# Reading a nanobody interface on a DUF1902 protein

The surface this nanobody covers is a stretch of β-strands and loops, with helices alongside, on a DUF1902 domain-containing protein from Rhodoferax sp. It mixes hydrophobic side chains with polar and charged ones. All structures and outcomes here are computed predictions, untested by experiment.

Target sequence: MYRVGFPGWKIAARAGFPLHLRVAVHHDPEVDVYWATSTDLRGLVVEAKTMDALVNEVQCGIDTLLEDMFPSSAPIQPVTDLRIDRSVCAA

Starting nanobody: QVQLVESGGGLVQAGGSLRLSCAASGIDYILGLMAWYRQDPGKQRALVARINDRGRTKYDDSVKGRFTISRDNAKNTVHLQMNSLKPEDTAVYYCNAIDSEEDAGYWGQGTQVTVSS

Backbone model:
């Protein structure tokens, strides 16, 4: 798969090559808020109160950004790789 | 060291207006997301409004039509214009920013807004 954000990725996307992108996920336990960013897809910044809501915000954010970049094409749906911050299992 | 400083809070009568401001210092590039949260005593912080670096906004339903979020990207400053204030808007308001370059989140210390009936 071609990585979103690599040089030429928009050409690969228009040619129909399979794409992937990485999304970093964070949780602030003090205020119980999740947020996500992507260095692969610049401009993707979302937040939510739950992990379920965050996944929805990530998908909607990706769709919105890609529709802005490729307004005349069929929806581009890259494989999204969610990277969660390292944590120590407390159990 | 990125710091967020809120200002503009205070006491106002119901139906009145306030404008909150939050300025980010210690950074020379545009923050990817800036937001206002508010916290009632004994509750968790709740999103009031957010704005990304492209100007796309989201509001909590309880404030739509009354509050307007805006930002000045050159100064990394976010504003919350609060009109038609109600006693239920009384809360501590917190500025939040997400730095997509450093993958970090920042919070201000909060500013009190009190709306008297």
């Amino acid at each position: 798969m071609y990585r979103v954000g690599f040089p030429g990725w928009k050409i690969a996307a228009r040619a129909g090559f399979p794409l992937h992108l990485r999304v970093a996920v964070h949780h602030d336990p003090e205020v119980d808020v999740y947020w996500a960013t992507s260095t692969d897809l610049r401009g993707l910044v979302v937040e939510a109160k739950t992990m379920d809501a965050l996944v929805n915000e990530v998908q909607c954010g990706i769709d919105t950004l890609l529709e802005d970049m490729f307004p005349s094409s069929a929806p581009i749906q890259p494989v999204t790789d969610l990277r969660i911050d390292r944590s120590v299992c407390a159990a | 060291q990125v710091q967020l400083v809120e200002s503009g809070g205070g006491l106002v009568q119901a139906g009145g207006s306030l404008r909150l401001s939050c300025a980010a210092s210690g950074i020379d590039y545009i923050l990817g997301l800036m937001a206002w949260y508010r916290q009632d005593p004994g509750k968790q912080r709740a999103l009031v409004a957010r704005i990304n670096d492209r100007g796309r906004t989201k509001y909590d339903d309880s404030v739509k039509g009354r509050f307007t979020i805006s930002r000045d990207n050159a100064k990394n400053t976010v504003h919350l214009q609060m009109n038609s204030l109600k006693p239920e808007d009384t809360a501590v308001y917190y500025c939040n920013a997400i730095d997509s370059e450093e993958d970090a989140g920042y919070w201000g210390q909060g500013t009190q807004v009190t709306v008297s009936s």

Residues are numbered sequentially along each chain, without an antibody numbering scheme. Every mutation is in the nanobody, and each mutant is compared with the baseline, the best design so far.

## 1. Asn52Tyr and Glu102Arg

What happens when CDR2 gains an aromatic ring and a CDR3 charge is reversed?

Predicted binding is stronger, and both mutations enter the baseline. Tyr52 rests against the target's Val45, whereas Asn52 had no steady partner. Position 102 makes no stable contact either way. The added hydrophobic contact may outweigh the loss of nanobody Arg45's backbone hydrogen bond to target Lys49 and Arg50's salt bridge to target Glu57, but neither mutation is tested alone.

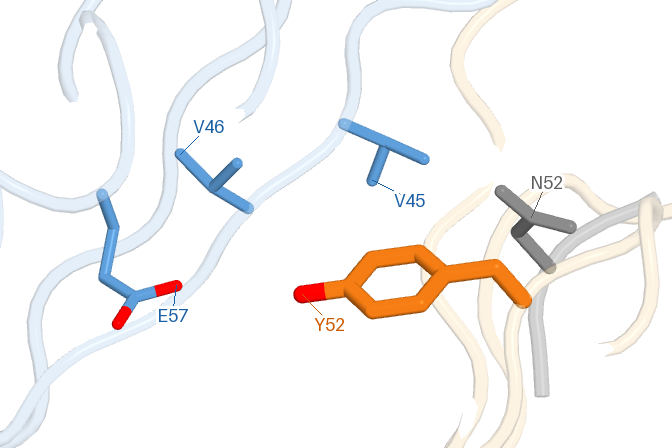
Asn52Tyr near Val45, Val46 and Glu57, with the old side chain gray, the new one orange and target residues blue. Dashes in these pictures mark polar contacts in a single prediction; a bond that most other predictions lack is treated as absent in the text.

## 2. Tyr52Asn and Asp103Pro

How does restoring CDR2's asparagine combine with a proline in CDR3?

The pair is expected to hurt, and the complex cannot be modelled confidently. Tyr52 covered the target's Val45. Asp103, although near the like-charged target Asp85, hydrogen-bonded to His26 and Thr37, which proline's side chain cannot do. Either loss could matter.

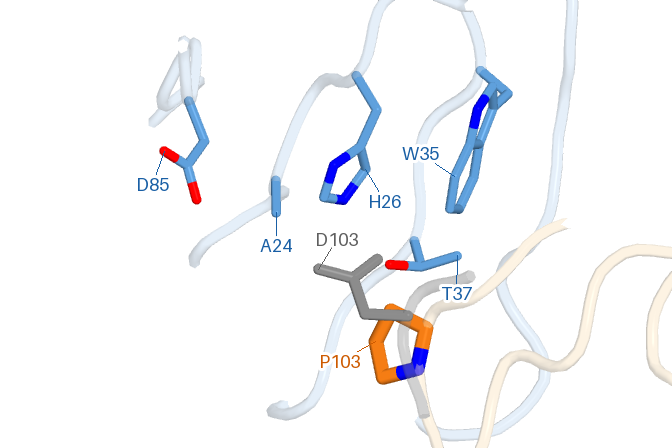
Asp103Pro beside target His26, Trp35, Thr37 and Asp85.

## 3. Leu33Met and Ser100Thr

What follows from conservative swaps in CDR1 and CDR3?

This mutant is expected to be a weaker binder, with an uncertain placement. Leu33 lay across the target's Val45, Val46 and Glu47, and Ser100 against its Thr37. Flexible methionine may fit less snugly than leucine, though threonine could also contribute.

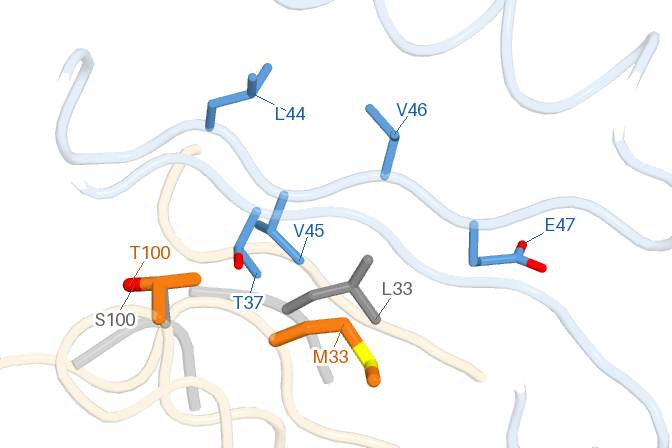
Leu33Met and Ser100Thr near target Thr37, Val45, Val46 and Glu47.

## 4. Leu33Glu and Tyr52Phe

What if CDR1 gains an acid while CDR2 loses a hydroxyl?

Predicted binding is much weaker, and no reliable arrangement emerges. Both original residues touched the target's Val45. Phenylalanine keeps the ring, so the likelier cause is glutamate, which would put negative charge beside that valine and the target's Glu47.

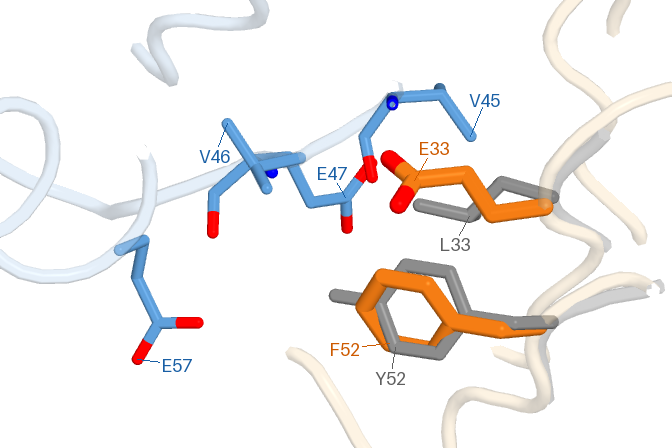
Leu33Glu and Tyr52Phe, laid onto the earlier design's pose, near target Val45, Val46 and Glu47.

## 5. Arg56Leu and Ser100Met

How do hydrophobic replacements in CDR2 and CDR3 fare?

They are expected to hurt badly, leaving the binding geometry unresolved. Arg56 had no steady contact in this baseline, while Ser100 sat against the target's Thr37. Methionine may crowd that spot, but losing a positive charge near an acidic surface could matter too.

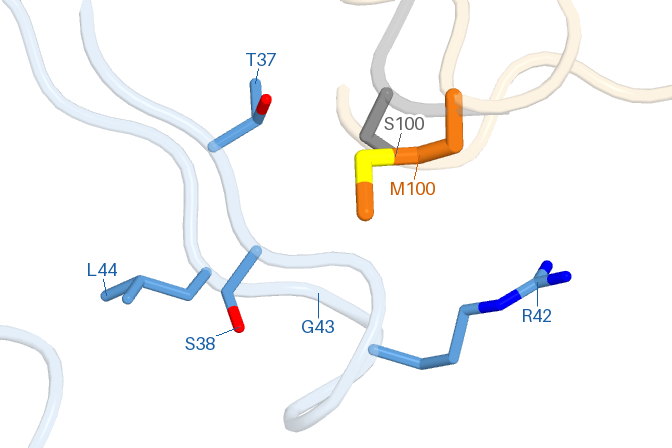
Ser100Met near target Thr37, Arg42 and Leu44.

## 6. Ser100Ile

What does a branched hydrophobic residue do at this CDR3 position?

Predicted binding is weaker, and the nanobody's position becomes doubtful. This single mutation suggests that isoleucine is too bulky or too nonpolar for serine's place beside the target's Thr37.

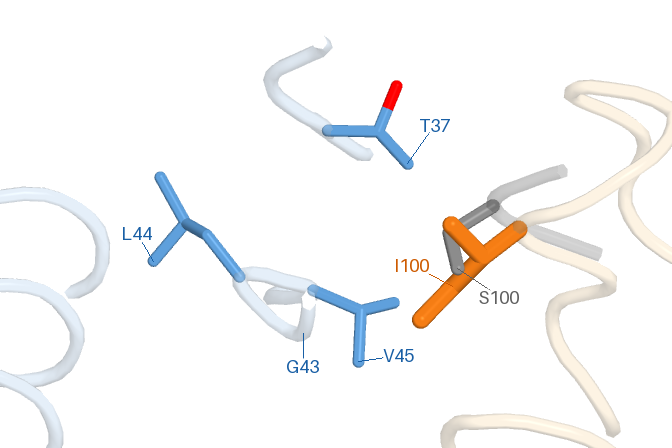
Ser100Ile near target Thr37, Leu44 and Val45.

## 7. Tyr29His

Does exchanging one ring for another in CDR1 matter?

Predicted binding is essentially unchanged, so the baseline keeps Tyr29. Neither ring touches the target consistently, which probably explains the indifference.

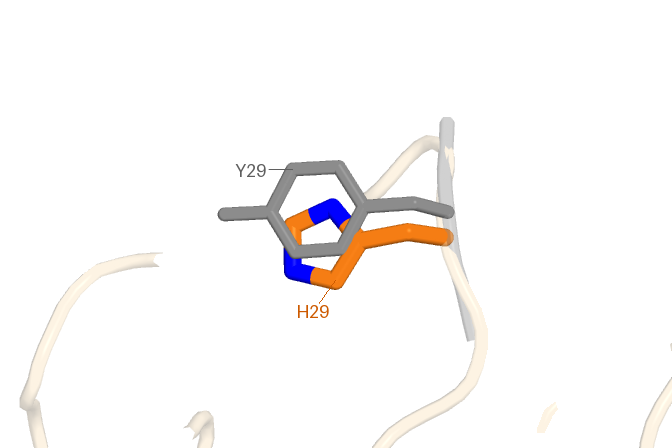
Tyr29His, with no target residue close enough to draw.

## 8. Leu33Tyr and Ser100Lys

What comes of larger side chains in both CDR1 and CDR3?

The mutant is expected to be a far weaker binder and has no dependable modelled position. Tyrosine may overfill Leu33's place on the target's Val45–Glu47 strand, while lysine brings length and charge beside its Thr37. Their effects cannot be separated.

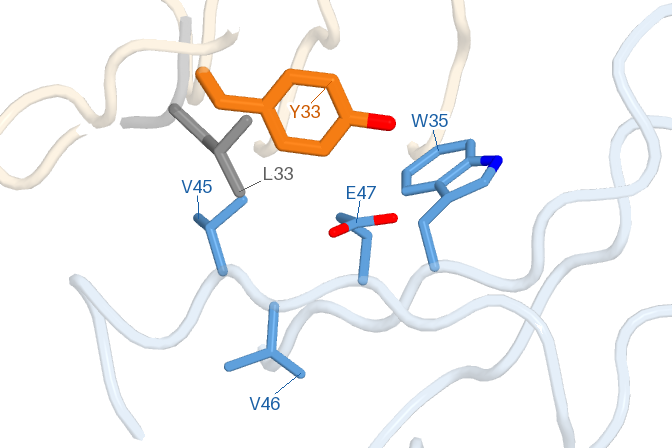
Leu33Tyr near target Trp35, Val45, Val46 and Glu47.

## 9. Gly32Tyr

What happens when a CDR1 glycine acquires a large ring?

This mutation is expected to hurt severely, and no convincing complex forms in the prediction. Gly32 only grazed the target's Val45. Tyrosine may distort the fit, or the loop may need glycine's backbone freedom.

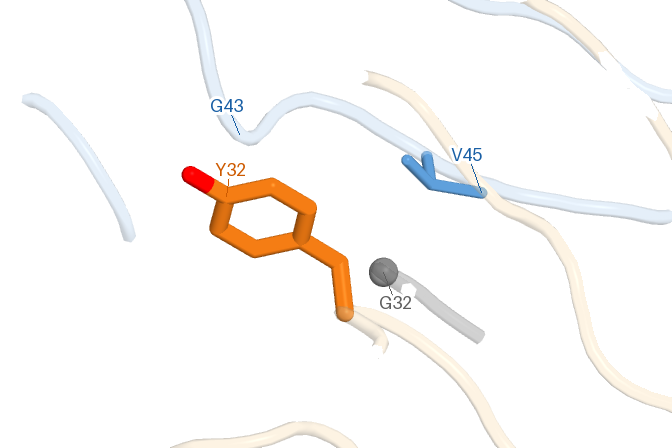
Gly32Tyr near target Gly43 and Val45.

## 10. Tyr29His and Gly105Arg

What if the CDR1 histidine is paired with an arginine in CDR3?

The mutant is expected to be a stronger binder, and both mutations are carried forward. Gly105 merely brushed the target's Trp35. Arg105 lies against that ring and forms salt bridges with target Asp28 and Glu47, using both its long stem and its charged tip. His29 still has no steady contact and was neutral alone, so arginine probably supplies the gain.

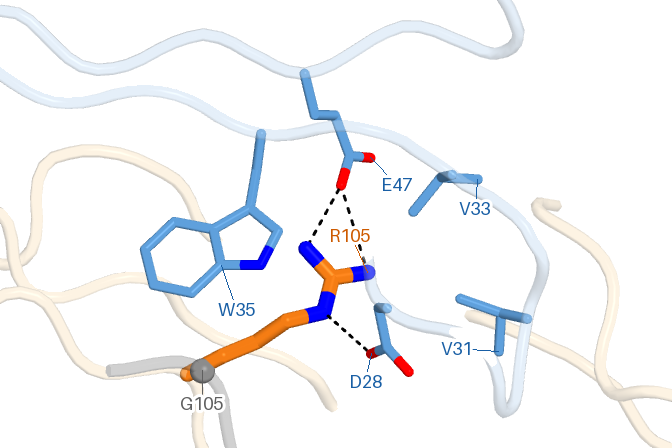
Gly105Arg among target Asp28, Trp35 and Glu47.

## 11. Ser100Thr

How does an extra methyl group in CDR3 fare by itself?

Predicted binding stays about the same, and Ser100 is retained. Threonine trades serine's contact with the target's Thr37 for one with Val45, while nanobody Arg50 loses a hydrogen bond to the target's Glu47 backbone. This tolerance casts suspicion on Leu33Met in mutant 3, although the baseline has since changed.

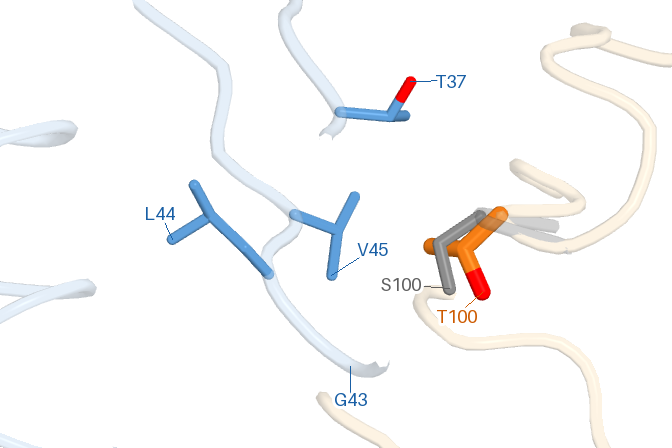
Ser100Thr near target Thr37 and Val45.

## 12. Gly32Leu and Asn96Ser

What results from enlarging a CDR1 residue and shortening one at CDR3's base?

Predicted binding is weaker. Leu32 reaches the target's Gly43 and Val45, but Ser96 loses asparagine's faint contact with target Glu47, and nanobody Arg50 loses its hydrogen bond to that residue's backbone. Added contact at position 32 does not ensure a better fit.

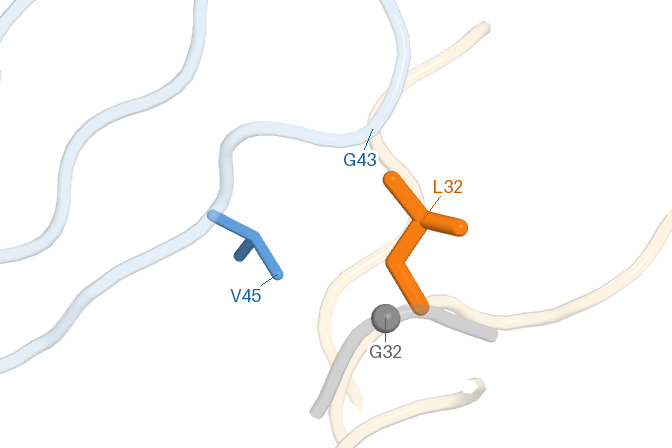
Gly32Leu beside target Gly43 and Val45.

## 13. Arg50Ser and Ser100Lys

What if CDR2 loses a positive charge and CDR3 gains one?

The combination is expected to hurt greatly, and the docking becomes uncertain. Arg50 held the target's Glu47 through packing, a salt bridge and a backbone hydrogen bond. Short, neutral serine is unlikely to replace these, and Lys100 may add crowding near target Thr37.

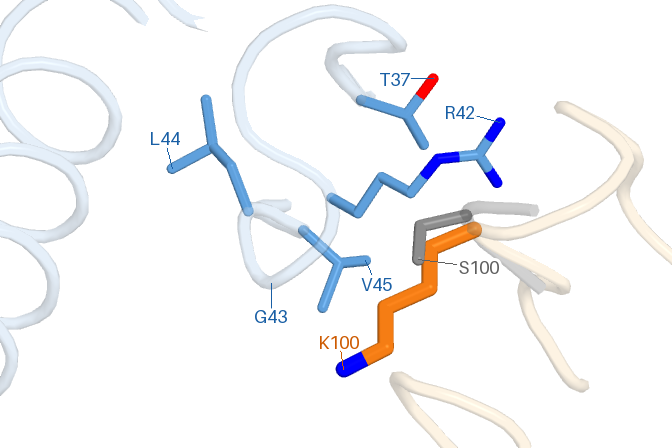
Ser100Lys near target Thr37, Arg42 and Val45.

## 14. Gly32Met and Arg50Tyr

How does methionine in CDR1 combine with tyrosine in CDR2?

This mutant is expected to be a weaker binder. Met32 touches the target's Gly43 and Val45, and nanobody Tyr52 gains a hydrogen bond to the Val45 backbone. Tyr50 still leans on target Glu47 but lacks arginine's salt bridge and hydrogen bond. Nanobody Arg56 also loses the salt bridge it makes with target Glu57 in this baseline. Lost charge pairing, bulk at position 32, or both may be responsible.

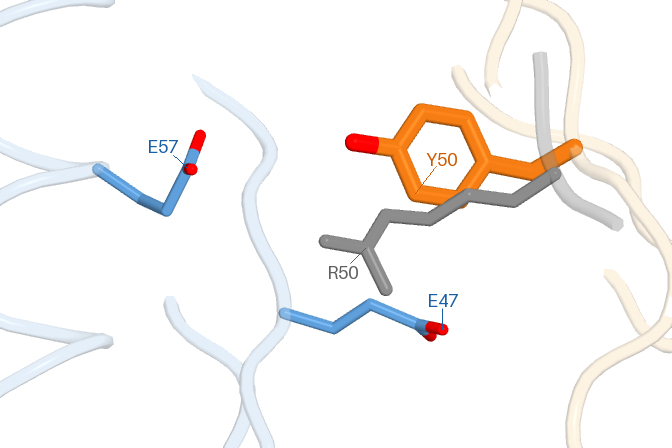
Arg50Tyr near target Glu47 and Glu57.

## 15. Arg54Asn and Ser100Lys

What happens when another CDR2 arginine is neutralized alongside the CDR3 lysine?

Predicted binding is weaker. Asn54 gives up arginine's packing and salt bridge with the target's Asp68. Lys100 keeps contact with target Thr37, so lysine can be accommodated here. The lost bridge is a plausible cause, though not an isolated one.

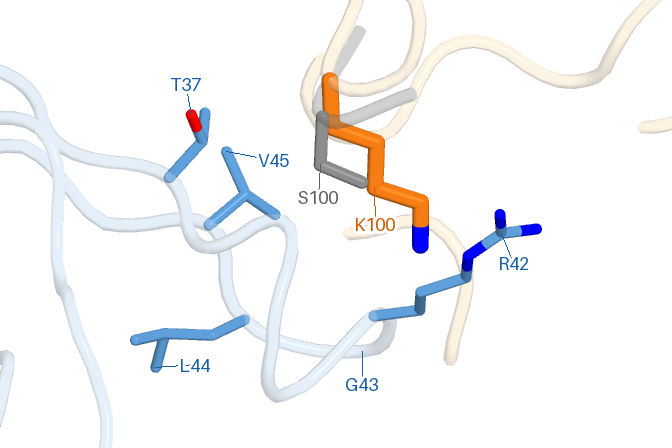
Ser100Lys beside target Thr37, Gly43 and Leu44.

## 16. Lys58Asp

What does reversing a charge at the end of CDR2 do?

It is expected to help, and Asp58 joins the baseline. Lys58 paired with target Glu57 in the starting design, but by now neither lysine nor aspartate has a steady partner. Nanobody Arg50 even loses its hydrogen bond to the target's Glu47 backbone. The contacts do not explain this gain.

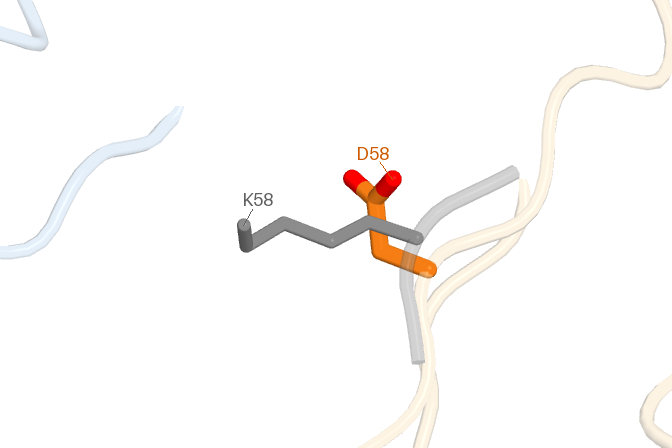
Lys58Asp, with no target residue near enough to show.

## 17. Gly32Gln and Arg56Ser

How do neutral polar replacements in CDR1 and CDR2 fare?

They are expected to hurt. Gln32 meets the target's Gly43 and Val45, but Ser56 loses arginine's salt bridge to target Glu57, and framework Gln44 slips off target Glu30. Either mutation could be responsible.

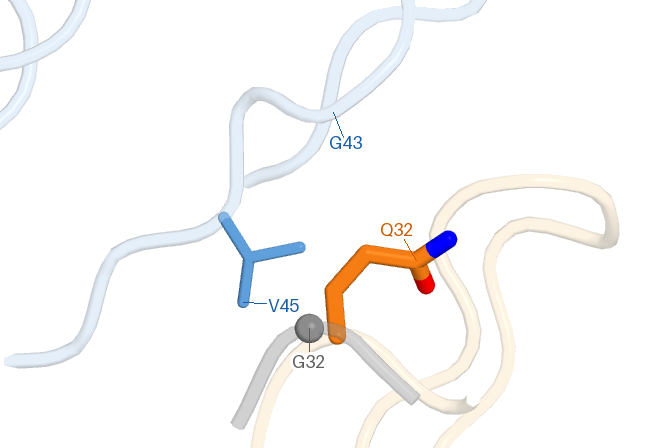
Gly32Gln beside target Gly43 and Val45.

## 18. Gly32Gln and Tyr52Glu

What if that CDR1 glutamine comes with an acid in CDR2?

Predicted binding is weaker. Gln32 rests on the target's Val45, while Glu52 loses tyrosine's contact there. A carboxylate is a poor partner for valine, though glutamine may share the cost.

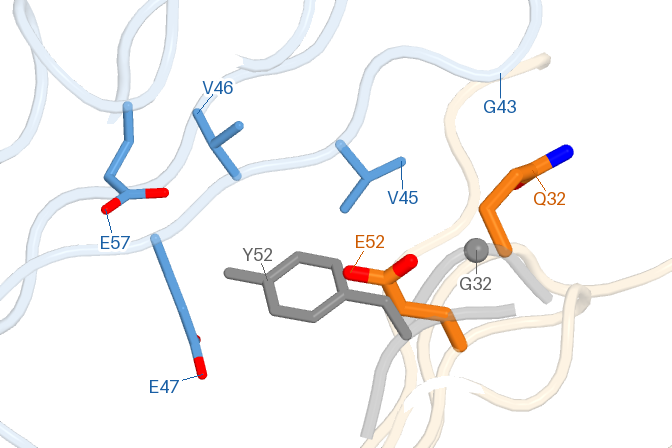
Gly32Gln and Tyr52Glu near target Gly43, Val45 and Glu47.

## What this target wants

The best design is mutant 16, carrying Tyr29His, Asn52Tyr, Lys58Asp, Glu102Arg and Gly105Arg. Its predicted binding is much stronger than the starting nanobody's, with moderate confidence in the interface.

Final nanobody: QVQLVESGGGLVQAGGSLRLSCAASGIDHILGLMAWYRQDPGKQRALVARIYDRGRTDYDDSVKGRFTISRDNAKNTVHLQMNSLKPEDTAVYYCNAIDSERDARYWGQGTQVTVSS

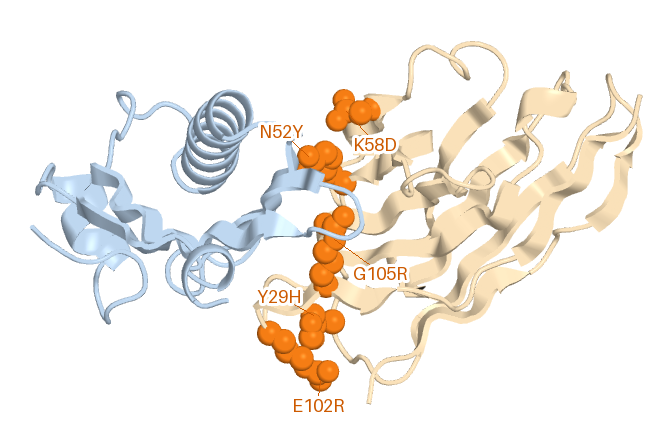
The final complex, with the target pale blue, the nanobody pale orange and side chains that differ from the start as orange spheres.

The predictions favor hydrophobic cover for the target's Val45 and Trp35, supplied by nanobody Leu33, Tyr52 and Ile98. Framework Tyr37, Gln44, Arg45 and Trp107, never mutated here, surround target Val31.

They also favor arginines facing the target's acids: Arg105 with Asp28 and Glu47, Arg50 with Glu47, Arg54 with Asp68, and Arg56 with Glu57. Arg105 has the clearest support, since the others were changed only in pairs. Nanobody Glu101 pairs with target Arg42, and Asp103 hydrogen-bonds to target His26 and Thr37. Asp58 is favored for reasons that remain unclear.

The predictions argue for keeping glycine at nanobody position 32, leucine at 33, and a small hydroxyl-bearing residue at 100. They discourage extra bulk at those positions, acids facing the target's Val45, and removal of the arginines that reach its acidic residues.